Side-chain replacements in a minibinder against caffeoyl-CoA O-methyltransferase

The starting design is a helical minibinder of 89 residues that lies against caffeoyl-CoA O-methyltransferase from Pentapetalae, mainly through its second and third helices. All structures and binding effects here are computed, not measured, and may be mistaken.

Target sequence: MGVPVDEGQFLSIFLKVMNAKKTIEVGVFTGYSLLTTALALPHDAKITAIDPDREAYEVGLPFIQKAGVDQKINFIESAASSVLDNLINDKEVESYDFAFVDANKDGYIKYHEQLVKLIKIGGVIAYDNTLWFGCVALSDEEEIIMKDDFLKANRKIIREVNTFLAKDNRFEISLVSIGDGLTICRRLY

Starting design: GKKAELLRLLAELAASLGILVRRMSRSPSADPSDLRKLKNAYGMAVWLYEFVQRADTTSAELDEMIAAVRKLANSPKYQRLLKQFENVN

Here is the predicted structure of the unmutated complex.
Amino acid sequence: MGVPVDEGQFLSIFLKVMNAKKTIEVGVFTGYSLLTTALALPHDAKITAIDPDREAYEVGLPFIQKAGVDQKINFIESAASSVLDNLINDKEVESYDFAFVDANKDGYIKYHEQLVKLIKIGGVIAYDNTLWFGCVALSDEEEIIMKDDFLKANRKIIREVNTFLAKDNRFEISLVSIGDGLTICRRLY
Amino acid sequence: GKKAELLRLLAELAASLGILVRRMSRSPSADPSDLRKLKNAYGMAVWLYEFVQRADTTSAELDEMIAAVRKLANSPKYQRLLKQFENVN
């Protein structure tokens, strides 16, 4: 299970190449992707990190502090949807370089509609876990042999998200086959 | 010393998380939210093991890090998940 480490390394390089400085992270947990993002960004960067689970975040926080990157992070203990609305209303529109979304998949379409307002033209939204177990690529006959009800439910949700993203002409989109799938959406207009 | 203890705790946690993540990924009863969180924690444990090997860390910093790792490893939810999926695969 080296999947999260490989993806973190990819995102680190990606963020450096795009010279990102102002980012959003939806879904933090213990802070692994947040830490790798914070390490990749310049010293004056700012990350708005959103998760309702502060207790999990505080497990990772001593390590984030030791790495010297905690001053880049504004952690907000909240459901993401309300925070994203507040940022839109606080004139933060079109000001973010990058957003990383690693949360429950049933929220991705709503977050997408909020994040498109916050990400600048040429900025990027990255969605984690969009190929989950290869289940998205299965035919309906192959799904019948798949007896895991959680996998079936998540396959449907992920397919709906992928269909929605593919139809969104505001973005150019690439699915990167690392981990359980990382979908990169670059805003065109 | 404390550094060696932290490294041992991280290695044990990473191994335990890796096994649990694999088992949950193959189980119809696994909560997708829990699985996502455990994958995050697994990545953190693996990364921190390497980081701590290289880092100049004070005794106070090591105490704080050890406490954080023990809190996760001993959490009732984590222990329940370990038991729930112990016979998968």

Early in binder helix 2, Arg36, Lys37, Lys39 and Asn40 meet the target's loops. Further along, binder Met44, Trp47 and Leu48 rest on a hydrophobic surface formed by target Tyr32, Leu35, Leu39 and Phe63. Binder helix 3 follows the target helix running from Glu55 to Lys66. Each variant is built on the current lead, initially the starting design, and compared with it.

Variant 1. Two binder replacements come together: proline 32 to methionine and asparagine 40 to glutamate. Pro32 rests against target Phe150 and Asn154, while Asn40 touches target Phe29 and hydrogen-bonds to Thr30 and the backbone of Val28 and Thr30. The variant scores far below the starting design and is dropped. It cannot be placed reliably on the target. Glutamate may be too long for the loop, but either replacement could be responsible.

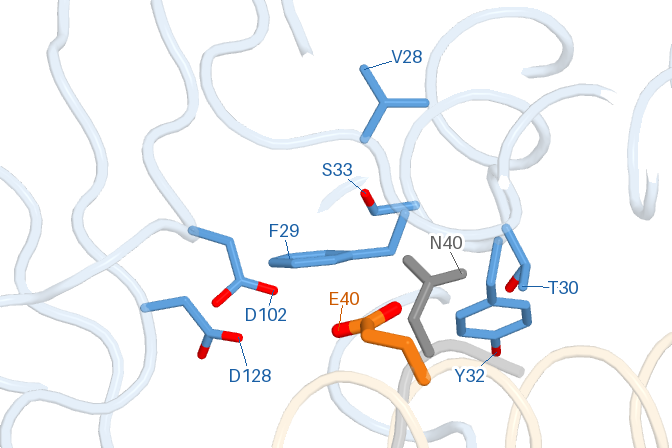
Binder asparagine 40 to glutamate, with the old side chain gray, the new one orange and target residues, including Val28, Phe29 and Thr30, blue. Only one of the repeated predictions is pictured each time, with dashes for its possible hydrogen bonds; the description keeps to bonds found in a majority of the models.

Variant 2. The binder replacement is lysine 37 to leucine, in helix 2, where the lysine lies against target Phe29. The predicted effect is strongly negative, and lysine stays. No dependable binding arrangement emerges. Hydrophobicity alone seems insufficient here, and lysine's reach or charge may matter.

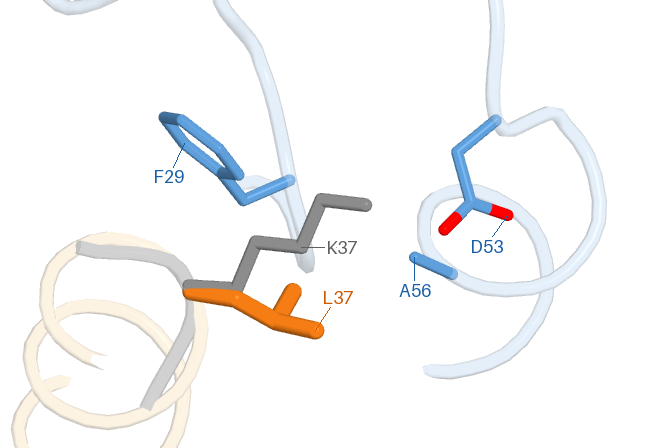
Binder lysine 37 to leucine, with target Phe29, Asp53 and Ala56.

Variant 3. This binder combines alanine 41 to glutamine with glutamate 61 to aspartate. Ala41 only grazes target Thr30, and Glu61 forms a salt bridge with target Lys66. The pair is predicted to destabilize the complex greatly and is set aside. The binder's placement becomes uncertain. Crowding at position 41 and shorter reach at position 61 are both plausible causes.

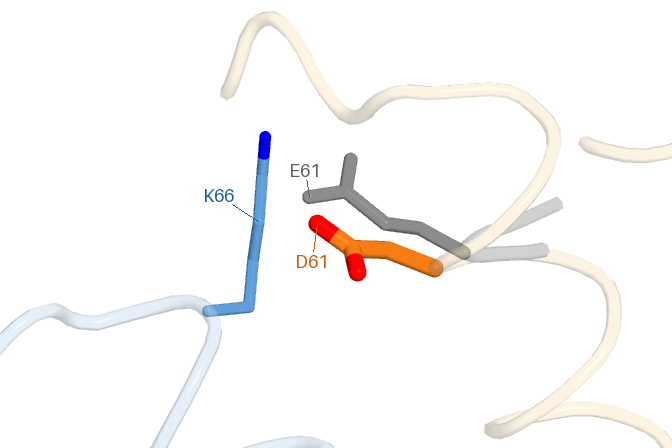
Binder glutamate 61 to aspartate beside target Lys66, with the variant laid onto the earlier design's pose.

Variant 4. In binder helix 3, the replacement is methionine 65 to glutamine. The methionine sits against target Phe63 and Lys66. This variant scores far below the current lead and is discarded. There is no trustworthy model of its contacts, but a polar amide is probably a poor substitute for a nonpolar side chain covering an aromatic ring.

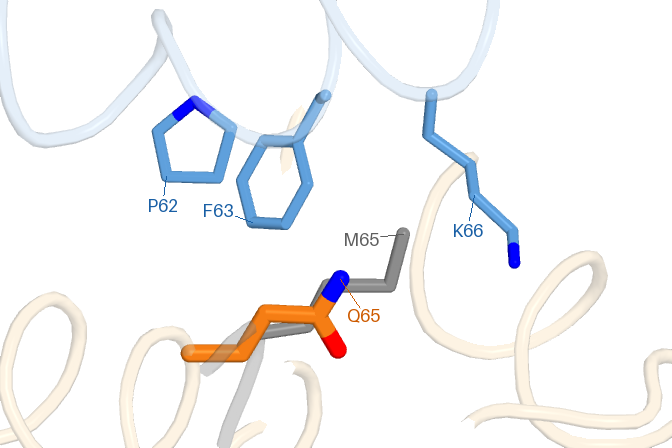
Binder methionine 65 to glutamine, with target Pro62, Phe63 and Lys66.

Variant 5. Next comes glutamate 64 to valine, at a binder helix 3 position that touches target Pro62. The predicted effect is strongly positive, and this becomes the current lead. Valine touches the same proline. The likely advantage is a compact hydrophobic group against the nonpolar ring, in place of a carboxylate that prefers water.

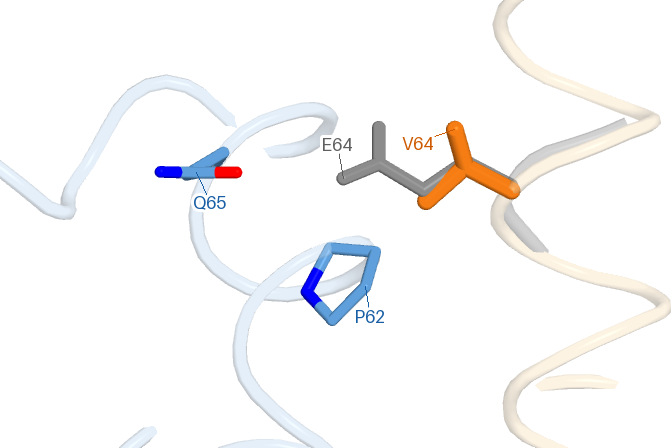
Binder glutamate 64 to valine, with target Pro62 and Gln65.

Variant 6. Near the start of binder helix 2, the replacement is serine 33 to aspartate. The serine hydrogen-bonds to target Asn104. The change is predicted to stabilize the complex and is carried forward. Aspartate keeps the hydrogen bond and also lies against Asn104. This closer fit may help, as may a negative charge near the helix's amino end.

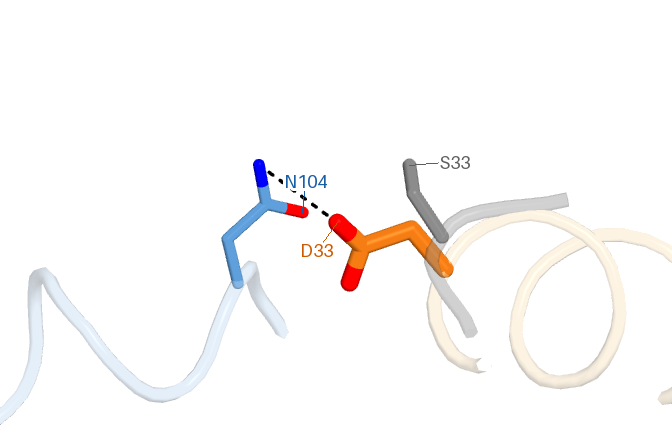
Binder serine 33 to aspartate beside target Asn104.

Variant 7. The binder replacement asparagine 40 to aspartate alters the residue bonded to the target loop at Val28 and Thr30. The predicted effect is about neutral, so the current lead keeps asparagine. Aspartate retains the contacts with target Phe29 and Thr30, touches Tyr32, and trades the backbone bond to Val28 for one to Tyr32. Elsewhere, contacts form with target Phe150 and Met1, while binder Val69 and Leu72 lose target Phe63 and Val59. The gains and losses may cancel.

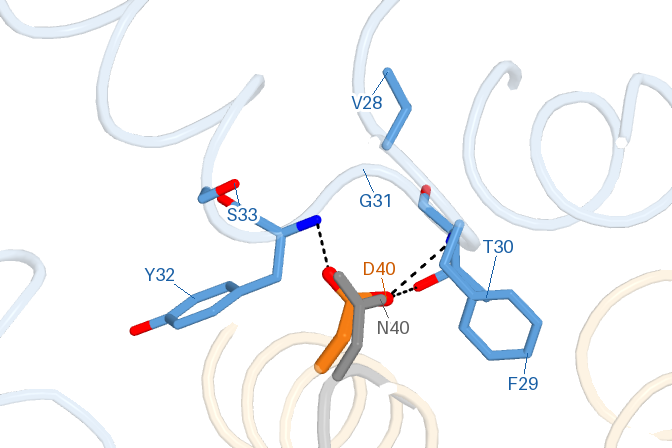
Binder asparagine 40 to aspartate, with the target stretch from Val28 to Ser33.

Variant 8. Binder glutamate 61 to aspartate now appears alone, at the salt bridge with target Lys66. It scores below the current lead, and glutamate stays. Aspartate still touches Lys66 and forms the bridge, so the contacts do not explain the decline. The shorter side chain may hold the pair in a less favorable geometry.

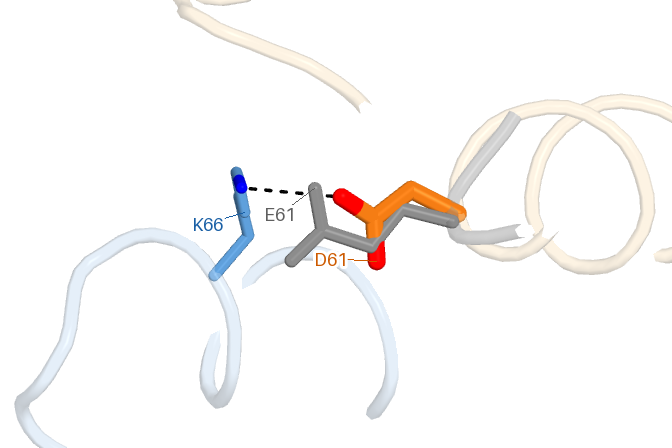
Binder glutamate 61 to aspartate beside target Lys66.

Variant 9. The binder takes asparagine 40 to glutamine and methionine 65 to leucine. Asn40 bonds to target Val28 and Thr30, and Met65 meets target Phe63 and Lys66. Together they are predicted to destabilize the complex greatly, and neither is kept. Gln40 abandons the original bonds for target Asp102 and the backbone of Tyr32 and Ser33. Leu65 keeps both partners and adds target Pro62, while other contacts shift, with binder Trp47 losing target Tyr32. The longer amide may displace helix 2, though leucine's share is unknown.

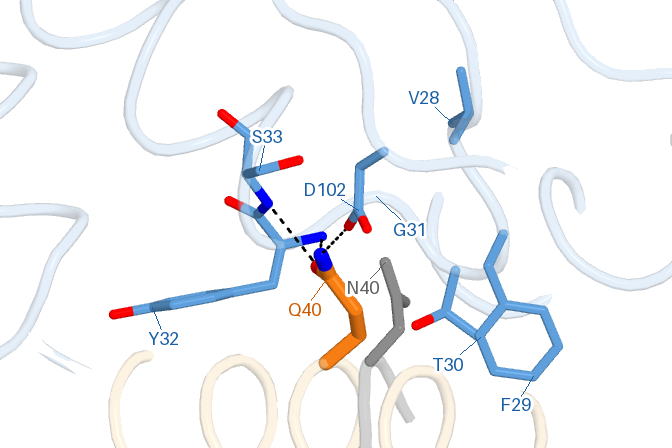
Binder asparagine 40 to glutamine, with target Val28 through Ser33 and Asp102.

Variant 10. Both replacements lie in binder helix 2: leucine 38 to tyrosine and valine 46 to glutamine. Leu38 has no lasting target contact, and Val46 touches target Val3 in the current lead. The predicted effect is positive, and both are carried forward. Tyr38 reaches target Phe29, Gln46 has no regular partner, and binder Arg36 gains a hydrogen bond to the backbone of target Ala103. Aromatic packing and a polar residue facing water could each contribute, but neither is tested alone.

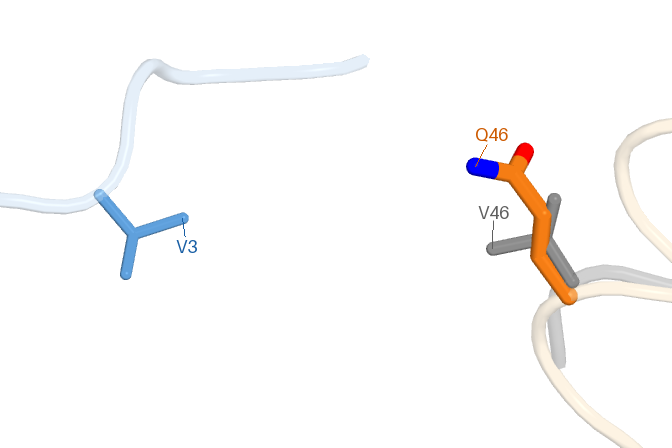
Binder valine 46 to glutamine, with target Val3.

Variant 11. The replacement is leucine 48 to alanine, where binder helix 2 meets target Phe63. The variant scores above the current lead and takes its place. Alanine still touches Phe63, binder Leu10 now reaches that ring too, and binder Met44 adds contacts with target Thr30 and Gly60. Removing bulk probably lets the surrounding surfaces settle closer.

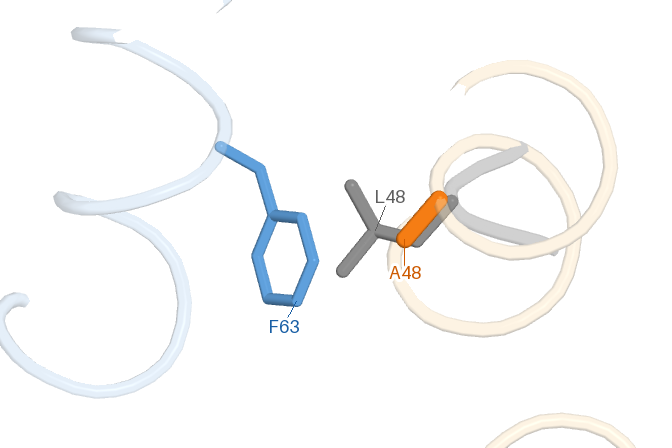
Binder leucine 48 to alanine beside target Phe63.

Variant 12. Binder helix 3 receives serine 59 to aspartate and leucine 72 to methionine. Ser59 makes no consistent target contact, while Leu72 rests on target Val59. The variant scores about level with the current lead and is not adopted. Asp59 also lacks a partner, and Met72 touches target Phe29 as well as Val59. An added contact need not bring a predicted benefit.

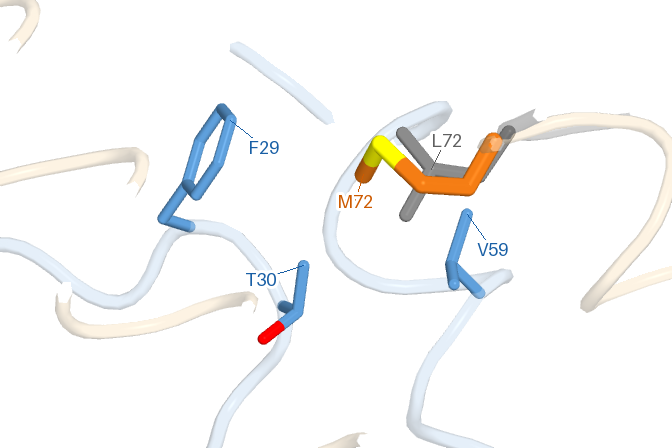
Binder leucine 72 to methionine, with target Phe29, Thr30 and Val59.

Variant 13. The binder replacement is leucine 35 to phenylalanine, at a helix 2 position facing target Trp132 and Phe133. Predicted stability is essentially unchanged, and leucine stays. Phenylalanine keeps both aromatic partners and reaches target Asp180, while binder Arg36 gains a salt bridge with target Asp102. The patch seems to accept either hydrophobic side chain.

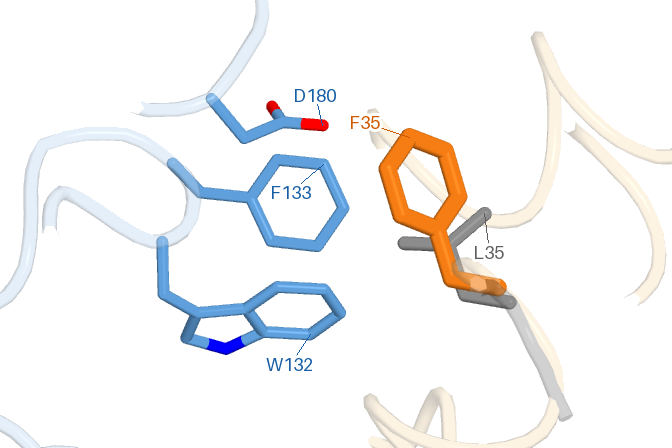
Binder leucine 35 to phenylalanine, with target Trp132, Phe133 and Asp180.

Variant 14. Here the binder replacement is alanine 41 to leucine. In the current lead, the alanine sits against target Phe29. The predicted effect is negative, so alanine is retained. Leucine touches target Thr30 instead, binder Tyr38 loses Phe29, and binder Met44 loses target Thr30 and Gly60. The larger side chain probably pushes its neighbors away from the target.

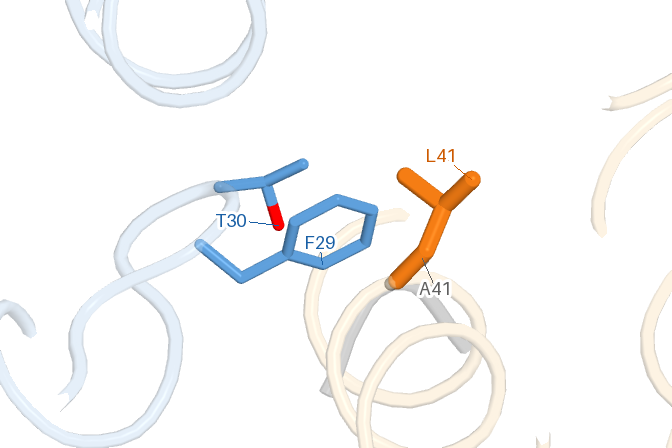
Binder alanine 41 to leucine, with target Phe29 and Thr30.

Variant 15. This binder pairs methionine 24 to arginine with asparagine 40 to serine. Met24, in helix 1, only brushes target Phe133, whereas Asn40 bonds to target Val28 and Thr30. The variant scores below the current lead and is dropped. Arg24 remains marginal, and Ser40 touches target Phe29 without the hydrogen bonds. Binder Asp33 and Tyr38 also lose their packing against target Asn104 and Phe29. Serine's short reach is the likelier cause, although arginine cannot be excluded.

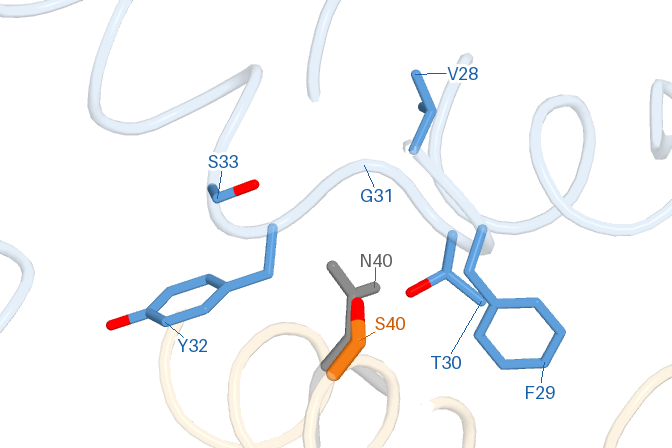
Binder asparagine 40 to serine, with the target stretch from Val28 to Ser33.

The best design overall is variant 11, which scores far above the start and has a confidently predicted interface. It carries serine 33 to aspartate, leucine 38 to tyrosine, valine 46 to glutamine, leucine 48 to alanine and glutamate 64 to valine.

Final design: GKKAELLRLLAELAASLGILVRRMSRSPSADPDDLRKYKNAYGMAQWAYEFVQRADTTSAELDVMIAAVRKLANSPKYQRLLKQFENVN

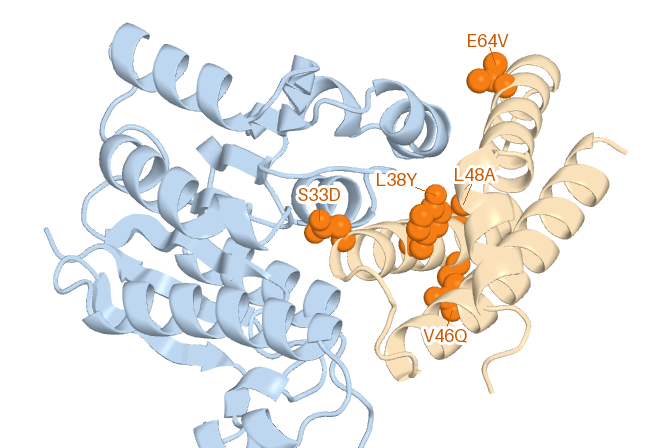
The final complex, with the target pale blue, the binder pale orange and side chains that differ from the start as orange spheres.

At the target's loops, the predictions favor a precise fit from binder helix 2. Position 40 suits asparagine or aspartate, which hydrogen-bond around target Thr30. Binder Lys37 and a small Ala41 are preferred beside target Phe29, joined by Tyr38, which is favored in combination with Gln46. Binder Asp33 suits target Asn104, and leucine or phenylalanine at position 35 covers target Trp132 and Phe133.

Along the target's helices, the predictions favor nonpolar side chains of matching size: binder Val64 on target Pro62, and binder Met65 and Ala48 on target Phe63, with binder Glu61 bridging to target Lys66. Binder Met44 and Trp47 are central to the modelled interface, although no variant tests them. The binder choices to avoid are leucine at 37, extra bulk at 41 or 48, a shorter acid at 61, glutamate at 64 and glutamine at 65. Lengthening or shortening residue 40 also looks unfavorable, though that evidence comes only from paired replacements.